The starting design is an antibody Fv that sits across a stretch of strands and loops on an NPC2-like protein from stingless bees (Meliponini).

Target: MSKTVCELIPNTNTTIKIGFTIDKDVSKVTAVVHGIIMNISIPFPLPNPNACETADSGIQCPLKKGDTLYYKNTLTVLKSYPKVNVIVKWQLKDENNEDIICVLIPSRIK

Starting design: VH: EVQLVESGGGLVQPGGSLRLSCAASGFTFTYYAMHWVRQAPGKGLEWVAAIDSEDGSTYYADSVKGRFTISADTSKNTAYLQMNSLRAEDTAVYYCSRYSFYPSDPVWGQGTLVTVSS VL: DIQMTQSPSSLSASVGDRVTITCRASQDISDLLAWYQQKPGKAPKLLIYSADNLKSGVPSRFSGSRSGTDFTLTISSLQPEDFATYYCQQTWDAPWTFGQGTKVEIK

All structures and binding effects here are computed predictions, not measurements. Numbering is sequential along each chain.

At the centre, heavy F101 in CDR-H3 lies against a hydrophobic patch that includes target I37, I42, F44 and P82. CDR-H1 covers target P45, and CDR-H2 reaches target H34. Light L32 and W92 meet at target I37, while light W96 rests on target I40.

## Design 1

How do heavy D52N and S104P affect the bound state?

Prediction: It is greatly stabilised, and this becomes the current lead.

Heavy N52 keeps the aspartate's hydrogen bond to target H34, adds bonds to the side chain and backbone of target S41, and touches target P43. An amide can donate hydrogen bonds as well as accept them, which may suit this strand. Heavy 104 makes no steady contact before or after, though proline could stiffen CDR-H3.

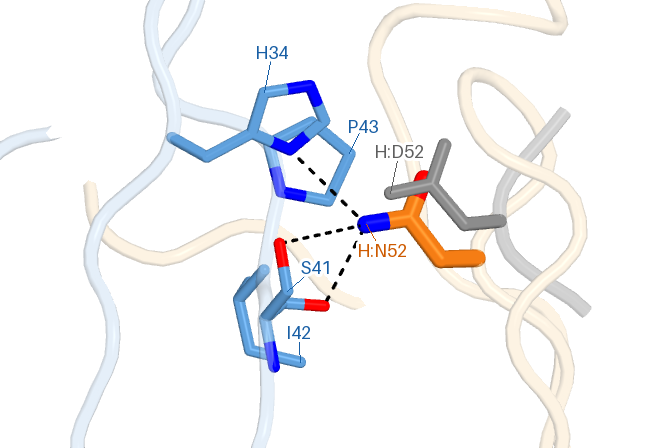
Heavy D52N beside target H34, S41 and P43, with the old side chain gray, the new one orange and target residues blue. Dashes in these pictures mark polar contacts in a single prediction; only those that persist from model to model count as bonds in the text.

## Design 2

Do light L32Q and W92L make this a better binder?

Prediction: No, a far worse one.

In the current lead, these positions cover target I37, M38, P82 and V84. The variant has no reliable pose, plausibly because polar glutamine and smaller leucine cover that greasy surface poorly.

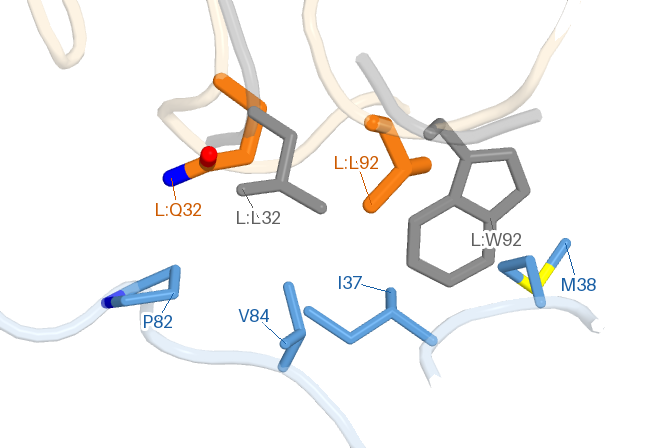
Light L32Q and W92L near target I37, M38, P82 and V84.

## Design 3

Is binding gained or reduced with heavy D55Q and Y102K?

Prediction: Sharply reduced.

Heavy D55 hydrogen-bonds to target S41, and heavy Y102 lies along target L78, S80 and Y81. Lengthening the former and trading the latter's ring for a charge may disturb both sites; no dependable pose emerges.

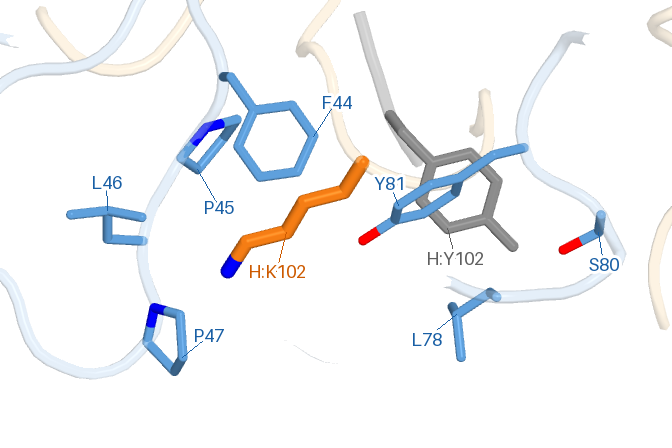
Heavy Y102K, overlaid on the lead's pose, near target L78, S80 and Y81.

## Design 4

Would the heavy E54R and F101L variant bind more weakly than the current lead, or more strongly?

Prediction: Much more weakly, most likely.

Heavy E54 forms a salt bridge with target K93, which arginine would tend to repel. Leucine may also underfill the central patch that heavy F101 occupies. The variant's placement is uncertain.

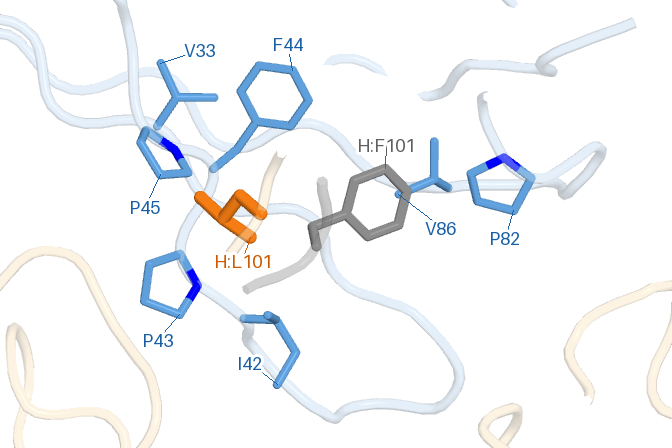
Heavy F101L, overlaid on the lead's pose, among target I42, F44, P82 and V86.

## Design 5

Should heavy Y32D with Y99I bind worse than the current lead?

Prediction: Yes, far worse.

Heavy Y32 only grazes target P43, and heavy Y99 rests on target I42. These modest contacts hardly explain why the variant finds no settled pose; the rings might support the antibody's own loops.

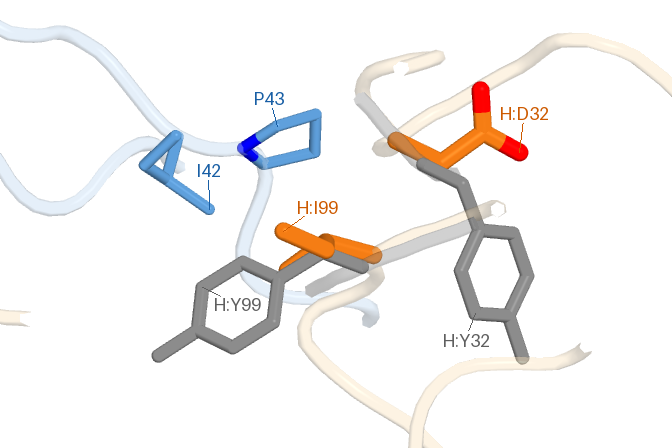
Heavy Y99I and Y32D, overlaid on the lead's pose, beside target I42 and P43.

## Design 6

How would you characterise the impact of light Y49T and D93T on the bound state?

Prediction: It is strongly destabilised.

Light 49, a framework position, loses a faint contact with target S80. Light 93 stays on target M38 and gains a hydrogen bond to target N39. The contacts leave so large a setback unexplained.

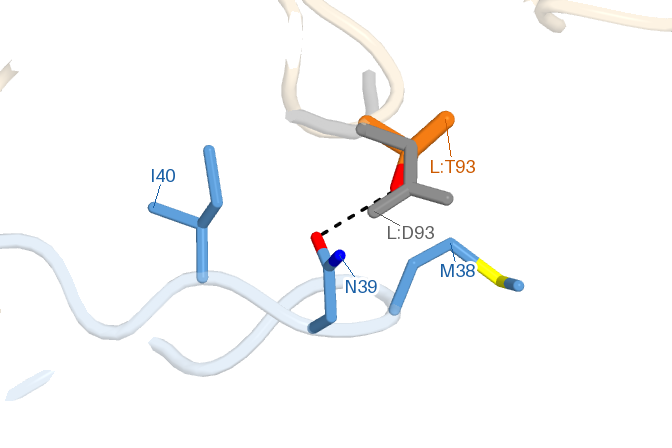
Light D93T beside target M38, N39 and I40.

## Design 7

Do heavy Y59E and light A94K improve the binder?

Prediction: No, they make it worse.

Heavy Y59 covers target I40 and hydrogen-bonds to the backbone of target S41, whereas glutamate merely brushes that isoleucine. Light 94 still touches it. Heavy N52 also loses its bonds to target S41, suggesting a looser hold along the strand.

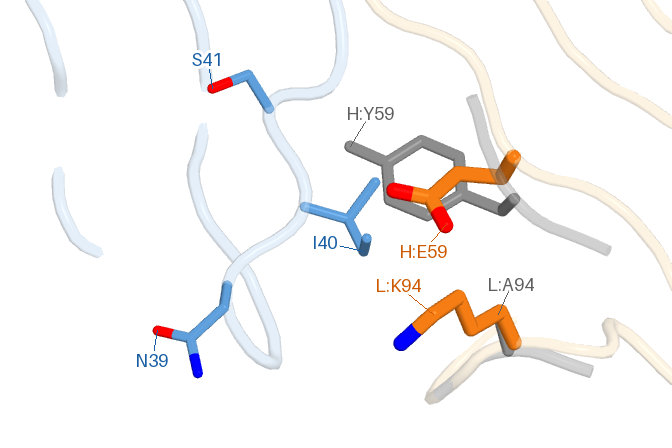
Heavy Y59E and light A94K around target N39, I40 and S41.

## Design 8

Is binding gained or reduced with heavy Y32I and Y59R?

Prediction: Greatly reduced.

The variant cannot be placed reliably. Heavy Y32 has little contact to lose, so removing the heavy Y59 ring from target I40 is a tempting explanation, but either mutation could be responsible.

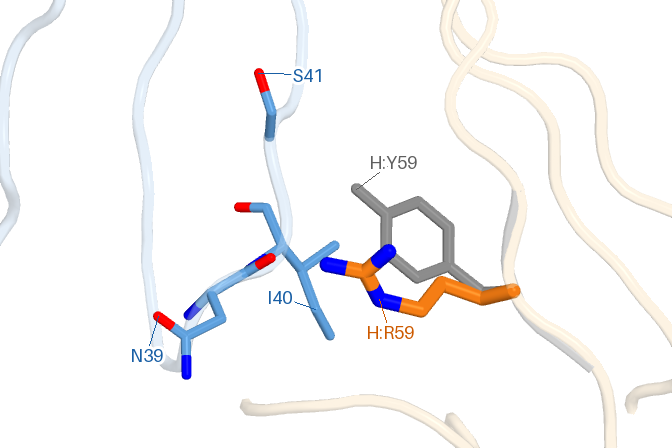
Heavy Y59R, overlaid on the lead's pose, near target N39, I40 and S41.

## Design 9

Would heavy Y31V, N52H and S100I with light L32I weaken binding or strengthen it?

Prediction: Most likely weaken it, by a lot.

Heavy Y31 and S100 normally touch target P45, and light L32 touches target P82. Bulkier histidine may not reproduce the bonds from heavy N52 to target H34 and S41, but no trustworthy pose is available to check.

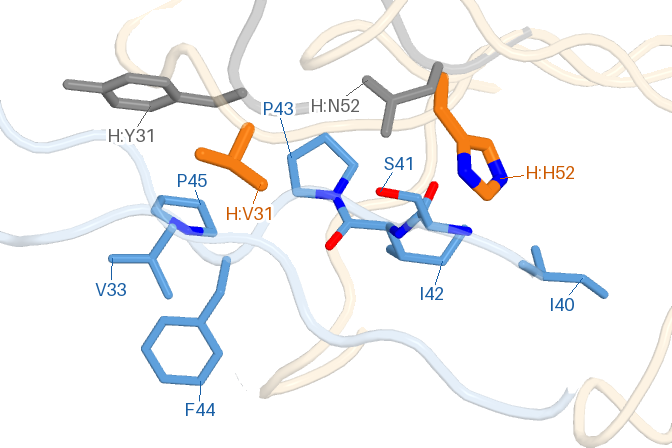
Heavy N52H and Y31V, overlaid on the lead's pose, along target S41, P43 and P45.

## Design 10

Should heavy Y102W with light L32V, A94L and W96L bind worse than the current lead?

Prediction: Yes, much worse.

Heavy 102 gives up its hydroxyl beside target S80, light 32 shrinks beside target V84, and light 94 and 96 change size around target I40. No clear pose results, perhaps because the shapes stop matching.

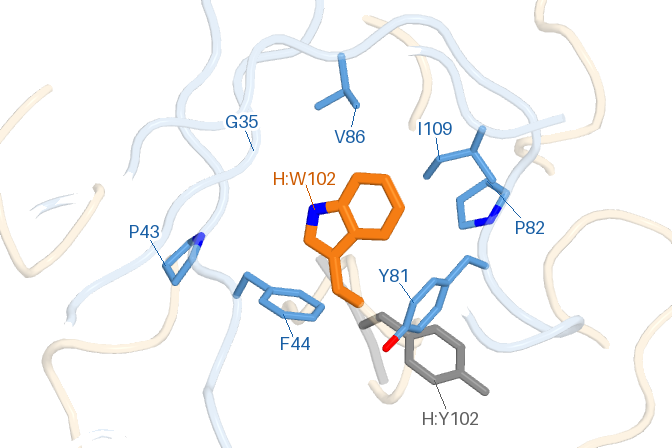
Heavy Y102W near target F44, Y81 and P82.

## Design 11

What do heavy E54W and S57Q do to the bound state?

Prediction: They destabilise it severely.

Heavy E54 touches target V32, hydrogen-bonds to target H34 and pairs with target K93, while heavy S57 skims target S41. Added bulk and lost charge may explain the unresolved pose.

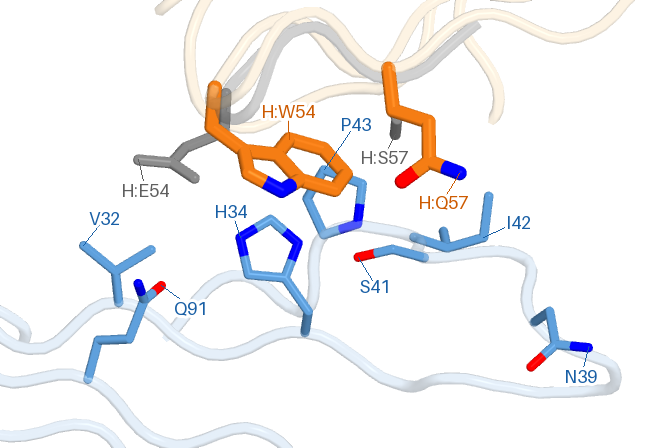
Heavy E54W and S57Q, overlaid on the lead's pose, near target V32, H34 and S41.

## Design 12

Do heavy E54R and light D93T make a better binder?

Prediction: No, a much poorer one.

Acidic side chains disappear beside target K93 and M38, and the pose becomes uncertain. Charge repulsion is again plausible, but both mutations appear in earlier setbacks and neither is tested alone.

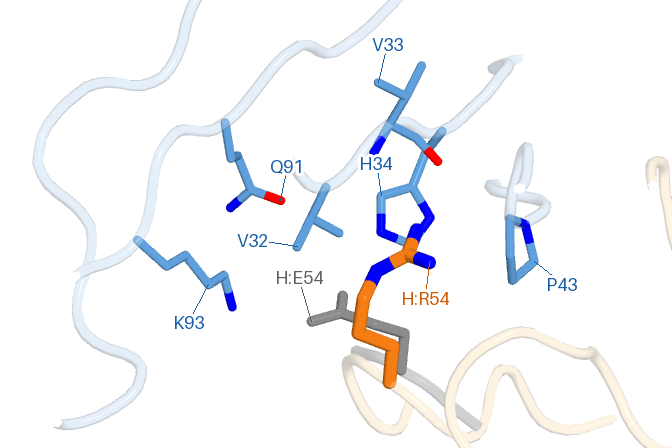
Heavy E54R, overlaid on the lead's pose, near target V32, H34 and K93.

## Design 13

Is binding gained or reduced with heavy A33L and Y102F?

Prediction: Gained, and both mutations join the current lead.

Without its hydroxyl, heavy 102 loses the hydrogen bond to target S80 and settles against target Y81 and P82, which may suit a nonpolar ring. Heavy L33, like alanine, makes only glancing contacts. The gain comes despite heavy E54 losing its salt bridge, so that pairing appears dispensable.

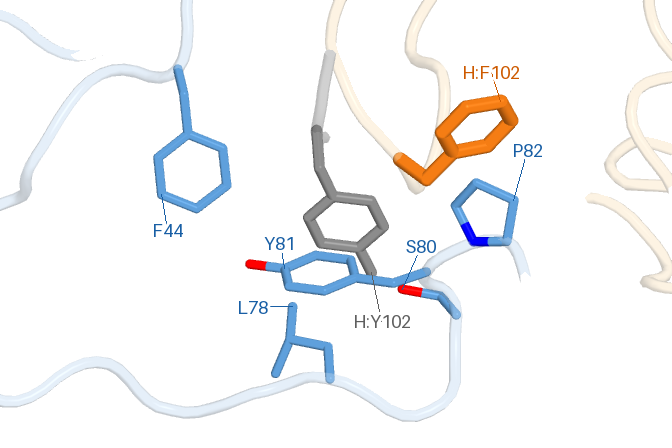
Heavy Y102F beside target S80, Y81 and P82.

## Design 14

Would heavy N52P and Y59T with light L32I and D93S give weaker binding, or stronger?

Prediction: Weaker, most likely.

Heavy P52 touches target S41 and P43 without asparagine's hydrogen bonds, and heavy T59 scarcely reaches target I40. Heavy 55 and 59 also lose their bonds to target S41. Both light positions keep their partners, which points towards CDR-H2 as the cause.

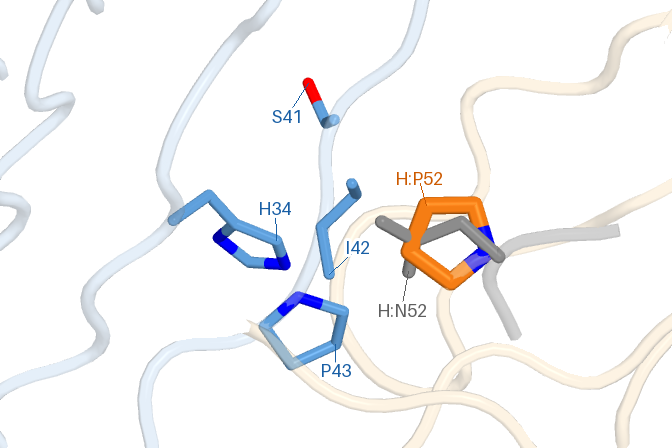
Heavy N52P beside target H34, S41 and P43.

## Design 15

Should heavy Y59N and F102T with light W92I and W96V bind worse than the current lead?

Prediction: Yes, by a wide margin.

Each mutation removes an aromatic side chain. Heavy 59 and light 96 leave target I40, light 92 leaves target I37, and heavy 102 trades target P82 for F44. New hydrogen bonds to the backbone of target M38 apparently cannot replace that broad hydrophobic cover.

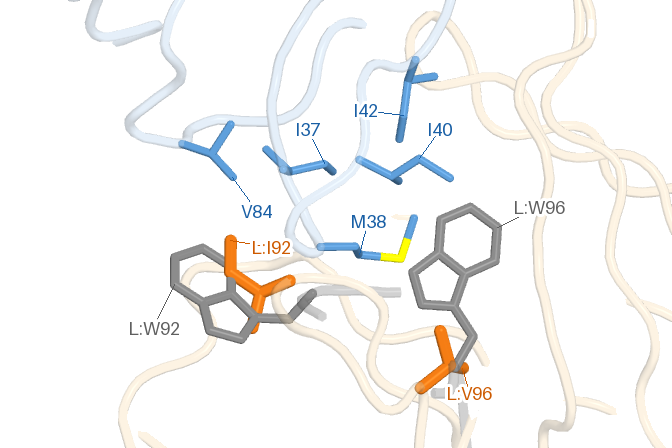
Light W92I and W96V near target I37, M38, I40 and V84.

## Design 16

How do heavy F29I, Y31D and Y32W with light D93L affect the bound state?

Prediction: It is stabilised, and this becomes the current lead.

Light L93 keeps contact with target M38 and extends to target N39; leucine may suit methionine better than aspartate does. The mutated heavy positions keep their roles: 29 has no steady contact, 31 rests on target P45 and 32 grazes target P43. Nearby, heavy L33 now presses against target I40 and I42, although heavy F101 leaves target F44 and Y81. No single mutation can take the credit.

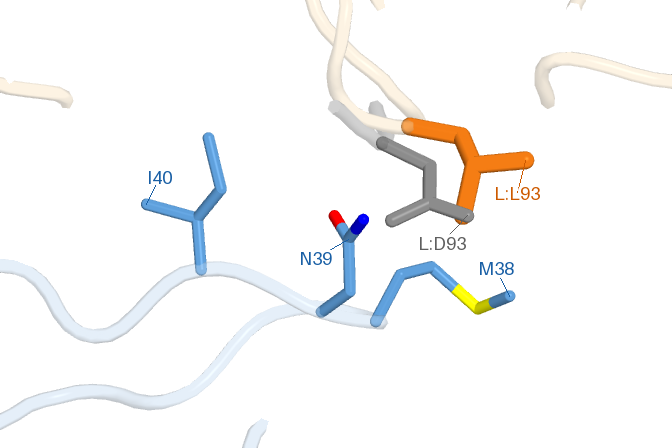
Light D93L beside target M38, N39 and I40.

## What the target favors

Design 16 is the best overall, predicted to bind far better than the start. It carries heavy F29I, Y31D, Y32W, A33L, D52N, Y102F and S104P, plus light D93L.

Final design: VH: EVQLVESGGGLVQPGGSLRLSCAASGFTITDWLMHWVRQAPGKGLEWVAAINSEDGSTYYADSVKGRFTISADTSKNTAYLQMNSLRAEDTAVYYCSRYSFFPPDPVWGQGTLVTVSS VL: DIQMTQSPSSLSASVGDRVTITCRASQDISDLLAWYQQKPGKAPKLLIYSADNLKSGVPSRFSGSRSGTDFTLTISSLQPEDFATYYCQQTWLAPWTFGQGTKVEIK

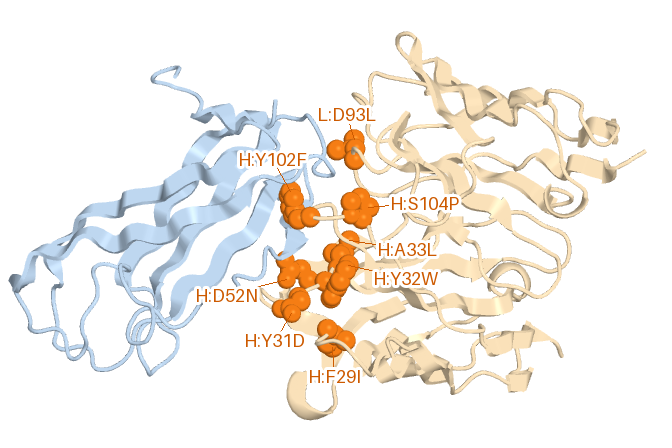
The final complex, with the target pale blue, the binder pale orange and side chains that differ from the start as orange spheres.

Because mutations always come in groups here, preferences at single positions are inferences. The predictions favor hydrophobic cover over target I37, I42, P82 and V84, supplied by phenylalanines at heavy 101 and 102, leucine at light 32 and tryptophan at light 92. Around target I40 they favor aromatic heavy Y59 and light W96 alongside heavy L33, with light L93 nearby on target M38.

At target H34 and S41, they favor hydrogen-bonding partners: asparagine at heavy 52, acidic residues at heavy 54 and 55, and tyrosine at heavy 59. They disfavor shrinking the aromatics at the heart of the interface, adding charge against the central hydrophobic patch, and putting bulky or positive residues at heavy 54. An extra hydrogen bond is no assurance of better predicted binding when packing is lost.